Editing a nanobody against a DUF6922 domain-containing protein from Cytophagales

Target sequence: MMLKLRRPLFWDIKESDIEKVIAESPEWVIPRVFDYGTLADIREVINLYGEEKTKEMLSRNKMKPLVRSMAYLFLQFDPEKRYAS

Starting nanobody: QVQLAESGGGLVQPGGSLRLSCSASGGNEELYIMGWYRQAPGKQRELVASILDLYGVVTNYADSVKGRFTISRDNVEKRVYLEMNNLKPEDTAVYYCNAVNRNDEYWGQGTQVTVSS

The site is largely helical. Target L39, L66, M70, L73 and F74 form a hydrophobic patch, with acidic D35 and basic K64, R68 and R82 also in the site. At the start, binder Y32, I33, L52, V58 and V100 cover the patch, binder R102 pairs with target D35, and binder E105 pairs with target R68 and R82.

All structures and outcomes here are computed predictions, not measurements. Numbering runs sequentially along each chain rather than by an antibody scheme. Every edit is to the binder, and each variant is built on and compared with the reference, the best design so far.

1. How do N to S at position 28, L to V at 52, V to L at 58 and N to D at 103 affect the binder? Prediction: It probably outperforms the reference. In CDR2, the shortened residue 52 keeps target L39 but releases L73 and F74, while the longer residue 58 moves from target L39 to F74. In CDR3, D103 turns a glancing contact into a salt bridge with target K64. Residue 28 has no lasting contact, and binder L47, Y55 and N60 gain target Y72, T38 and L73, respectively. Either charge pairing or repacking could explain the gain. All four edits carry forward.

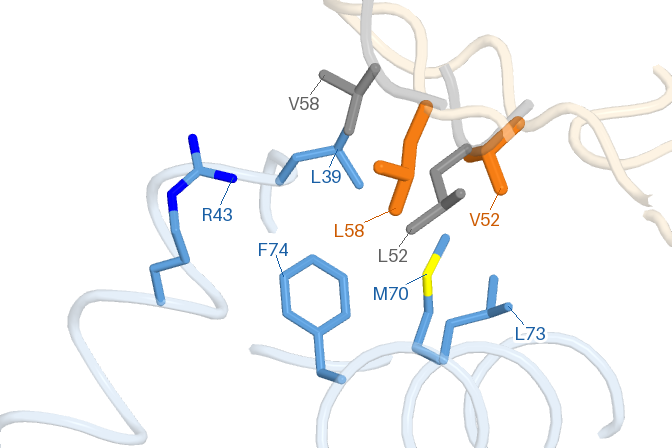
L to V at 52 and V to L at 58, with old side chains gray, new ones orange, and target L39, R43, M70, L73 and F74 blue. Dashes in these pictures mark polar contacts in a single prediction; the text counts only contacts that most of the models share.

2. Is the binder improved by G to V at position 56? Prediction: It appears not; binding worsens. This CDR2 glycine only grazes target L39, and the variant cannot be placed reliably, so contacts offer no explanation. The loop may need a backbone shape that valine adopts poorly. G56 stays.

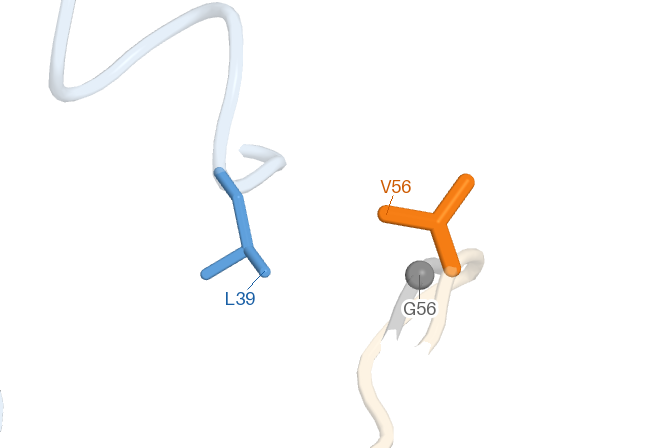
G to V at 56, beside target L39.

3. How does V to T at position 52 stack up against the reference? Prediction: Behind it. V52 rests on target L39, whereas the variant has no dependable modelled position. Threonine is similar in size but replaces a methyl with a hydroxyl, which plausibly suits this oily patch less well. V52 stays.

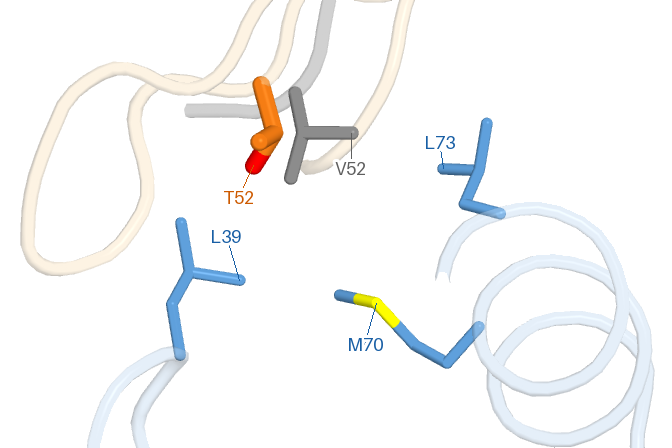
V to T at 52, with target L39, M70 and L73.

4. Does Y to G at position 55 reduce binding? Prediction: No, it increases it. Removing the ring gives up most of the contact with target T38, but neighbouring binder L54 now settles against target L39 and forms a backbone-to-backbone hydrogen bond with it. Glycine probably lets CDR2 bend closer to the target. This variant becomes the reference.

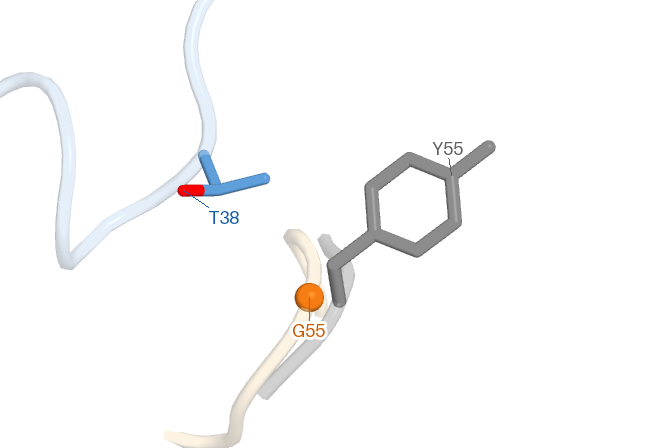
Y to G at 55, beside target T38.

5. Would passing over D to E at position 53 with N to S at 101 mean missing a better binder? Prediction: Yes, this variant binds better. Residue 53 in CDR2 holds no stable contact in either form. Residue 101 in CDR3 brushes target L66 before, and P65 and L66 after. These faint contacts do not explain the gain. Both edits carry forward.

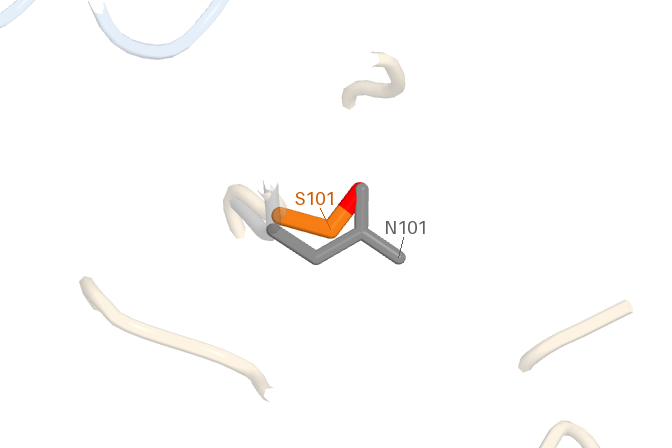
N to S at 101, with no target residue near enough to draw.

6. How does L to Y at position 54 affect the binder? Prediction: It probably underperforms the reference by a wide margin. Tyrosine keeps the backbone bond to target L39, reaches target G37, L66 and M70, and hydrogen-bonds to the backbone of target D35. However, it loses leucine's packing against target T38 and L39. The new contacts seem a poor trade for that fit, perhaps because the ring is too bulky to sit where leucine does. L54 stays.

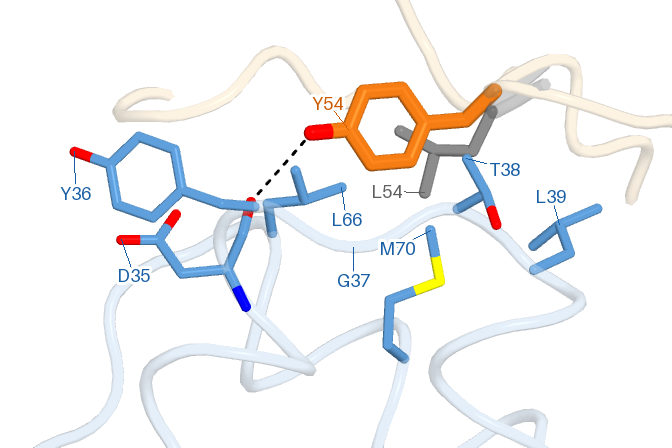
L to Y at 54, among target D35, G37, T38, L39, L66 and M70.

7. Is the binder improved by Y to D at position 32, I to L at 33, V to I at 52 and D to Y at 103? Prediction: It appears not; binding worsens sharply. In CDR1, residue 32 still meets target L66, while residue 33 goes from packing against target L66 and M70 to light contacts. Residue 52, which now sits on target M70 in the reference, adds L73, and binder L58 loses target F74. Y103 cannot keep the salt bridge to target K64. That loss and a charge beside hydrophobic L66 are plausible costs, though neither is isolated. No edit is kept.

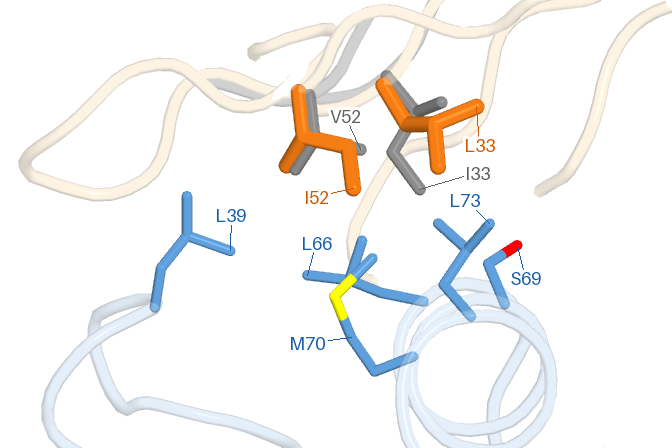
V to I at 52 and I to L at 33, with target L39, L66, S69, M70 and L73.

8. How does I to E at position 33 with L to E at 58 compare with the reference? Prediction: Roughly level. E33 exchanges packing against target L66 and M70 for a hydrogen bond to S69. E58 leaves target F74, lies along L39 and L73, and forms a salt bridge with target R43. Binder V52 gains target L73 as binder N60 loses it. Each acid finds a polar partner, which may offset the lost hydrophobic contact. The reference stands.

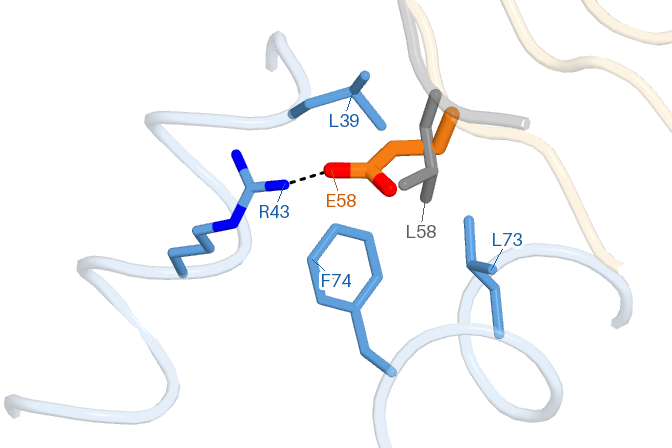
L to E at 58, with target L39, R43, L73 and F74.

9. Do L to D at position 54 and S to R at 101 reduce binding? Prediction: Yes, greatly. D54 still lies against target T38 and L39 but loses the backbone bond, while R101, like serine, only skims target P65 and L66. Binder V52 loses target M70, although binder I33, L58 and V100 gain contacts. A carboxylate against target L39 is a likely cost, but the arginine may contribute. Neither edit is kept.

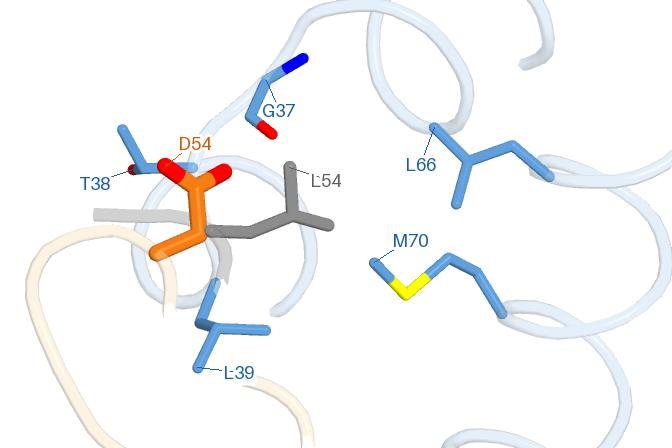
L to D at 54, with target G37, T38, L39, L66 and M70.

10. Would passing over L to Y at position 54 with L to P at 58 mean missing a better binder? Prediction: No, binding declines steeply. In the reference, these leucines cover target T38, L39 and F74; the variant yields no trustworthy arrangement to compare. Y54 already fares badly alone, so the effect of proline, which can disrupt a strand, is unclear. Both leucines stay.

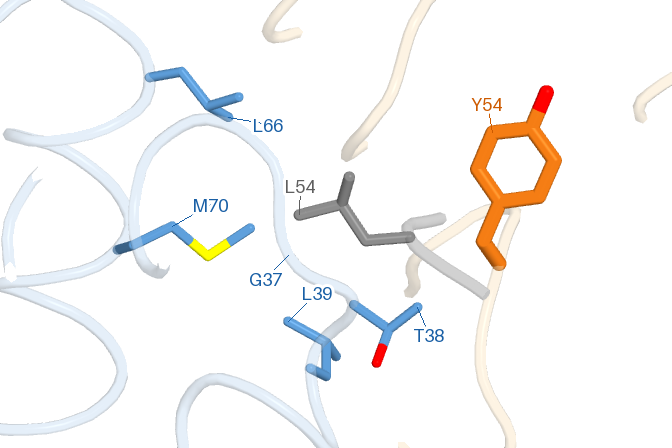
L to Y at 54, with target G37, T38, L39, L66 and M70.

11. What does L to T at position 58 do to the binder? Prediction: It probably underperforms the reference. The shorter threonine meets target L39 instead of F74, and binder N60 loses target L73. Glutamate gives up the same contacts in variant 8 but gains a salt bridge, whereas threonine seems to offer too little in return. L58 stays.

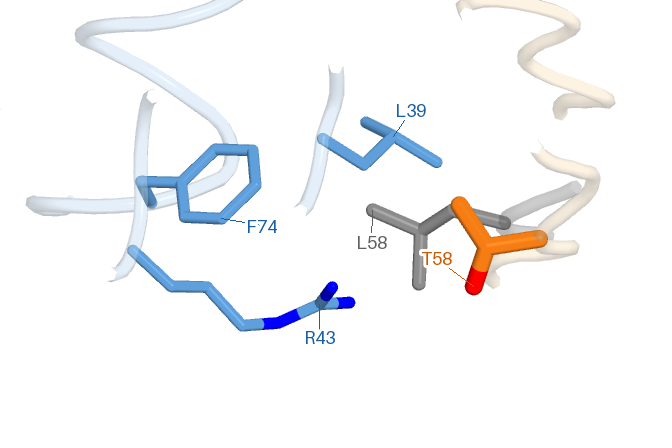
L to T at 58, with target L39, R43 and F74.

12. Is the binder improved by Y to L at position 32 and V to I at 52? Prediction: It appears not; binding is about the same. L32 keeps target L66, and I52 extends from target M70 to L39 and L73. Binder I33, Y37 and Q44 also gain contacts. Against that, binder L54 loses both its packing and its backbone bond with target L39, and binder N60 loses target L73. Gains and losses may cancel. The reference stands.

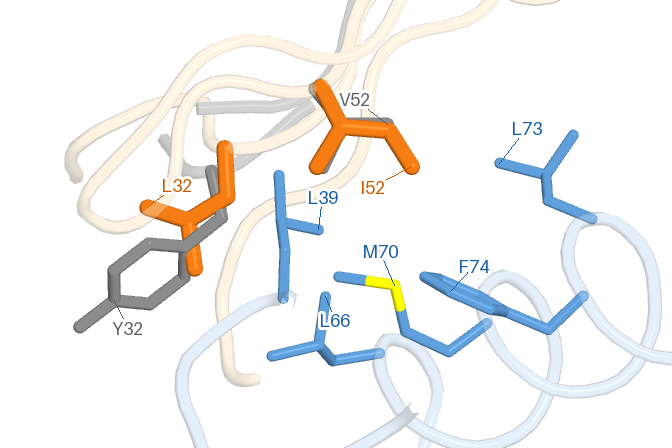
V to I at 52 and Y to L at 32, with target L39, L66, M70, L73 and F74.

13. How does G to I at position 55 with V to F at 57 stack up against the reference? Prediction: Far behind it. I55 presses on target T38, which glycine only grazes, while residue 57 remains marginal at target L39. The backbone bond between binder L54 and target L39 disappears, and binder E105 trades its salt bridge with target R82 for a hydrogen bond to Y83. As with tyrosine earlier, bulk at 55 may hold the loop away, though F57 could share the blame. Neither edit is kept.

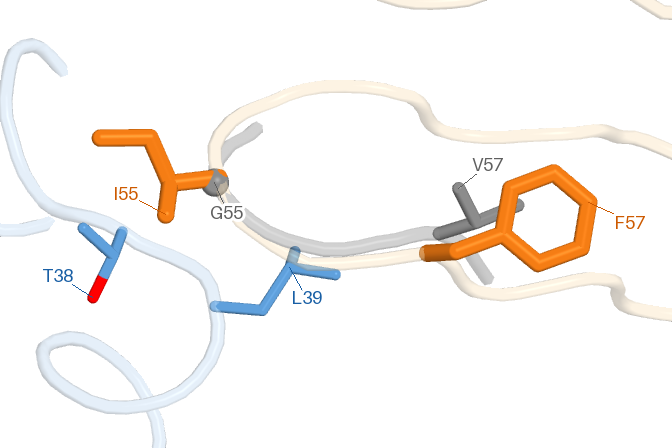
G to I at 55 and V to F at 57, with target T38 and L39.

14. Do G to M at position 56 and S to R at 101 reduce binding? Prediction: Yes, by a large margin. Before and after, residue 56 scarcely reaches target L39, and residue 101 scarcely reaches target P65 and L66. Binder I33, R45 and V100 even gain contacts, so the contacts do not account for the drop. Replacing G56 also fares poorly in variant 2, and R101 appears in variant 9, leaving both suspect. Neither edit is kept.

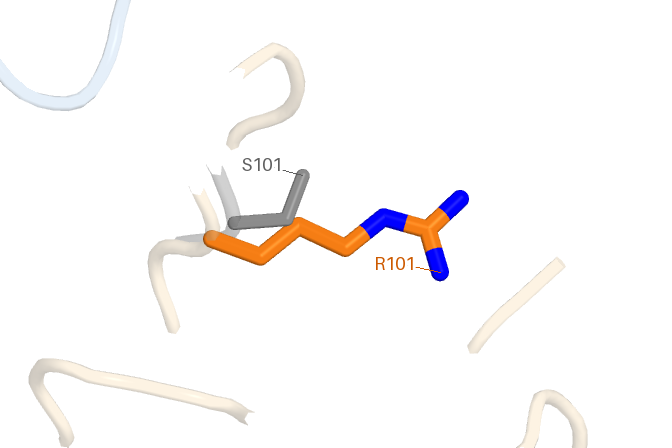
S to R at 101, with no target residue close enough to show.

15. Would passing over Y to A at position 32 with I to L at 33 mean missing a better binder? Prediction: Yes, this variant binds better. A32 retains contact with target L66 without a ring. Residue 33 goes from packing against target L66 and M70 to brushing S69, M70 and L73. No new firm contact explains the gain, though a slimmer CDR1 may seat more easily. L33 also occurs in variant 7, suggesting that its effect depends on the edits around it. Both edits carry forward.

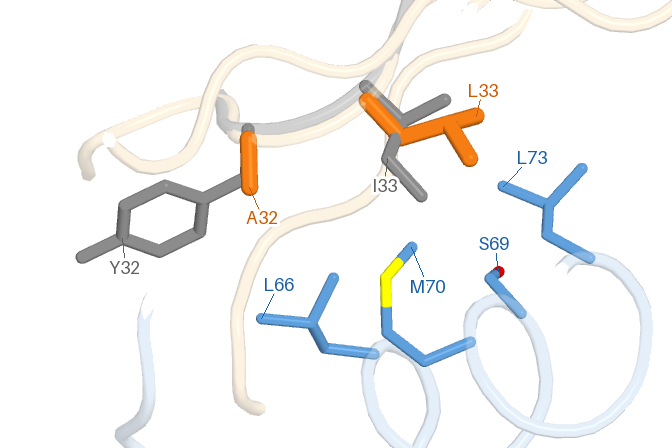
I to L at 33 and Y to A at 32, with target L66, S69, M70 and L73.

16. How do S to I at position 101 and R to S at 102 affect the binder? Prediction: It probably falls far below the reference. Residue 101 stays at the fringe of target P65 and L66. R102 forms a salt bridge with target D35, bonds to its backbone, and lies against D35 and Y36. S102 hydrogen-bonds to target D35 and the L66 backbone, and binder D103 adds packing against target K64. These probably cannot replace arginine's charge and reach, although I101 may also hurt. Neither edit is kept.

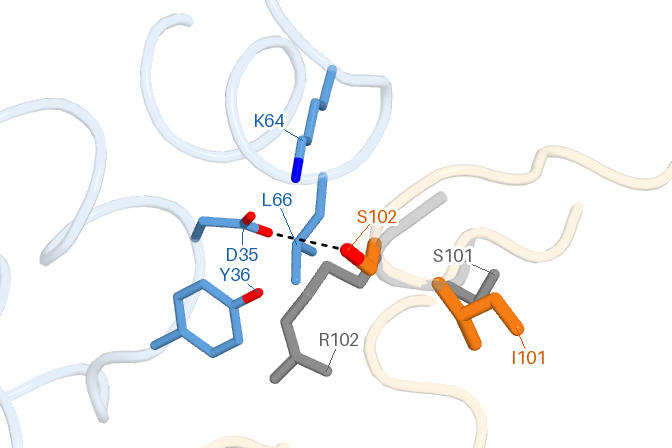
R to S at 102 and S to I at 101, with target D35, Y36, K64 and L66.

The best design overall is variant 15, which also carries the edits of variants 1, 4 and 5. It is predicted to bind far better than the starting nanobody, and its modelled interface is confident.

Final nanobody: QVQLAESGGGLVQPGGSLRLSCSASGGSEELALMGWYRQAPGKQRELVASIVELGGVLTNYADSVKGRFTISRDNVEKRVYLEMNNLKPEDTAVYYCNAVSRDDEYWGQGTQVTVSS

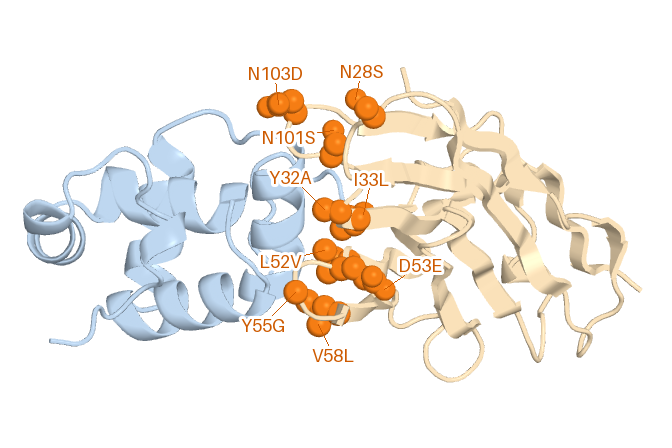
The final complex, with the target pale blue, the binder pale orange and side chains that differ from the start as orange spheres.

For this target, the predictions favor modest aliphatic side chains over the hydrophobic patch: binder L54 on target T38 and L39, V52 on M70, L58 on L73 and F74, and A32 and V100 on L66. Single edits support the choices at 52, 54 and 58. Glycines at 55 and 56 are also favored, probably for a loop shape that lets L54 bond to the target backbone. Framework Y37, L47 and N60 add contacts with target Y83, Y72 and L73.

Around the patch, the predictions favor complementary charges in CDR3: binder R102 for target D35, D103 for K64, and E105 for R68 and R82, although none is tested alone. They disfavor tyrosine at 54, threonine at 52 or 58, and bulk at 55 or 56. Large residues at 101 are suspect, but appear only alongside other edits. Acids facing the patch seem tolerable when they find polar partners, and extra contacts alone do not promise better predicted binding.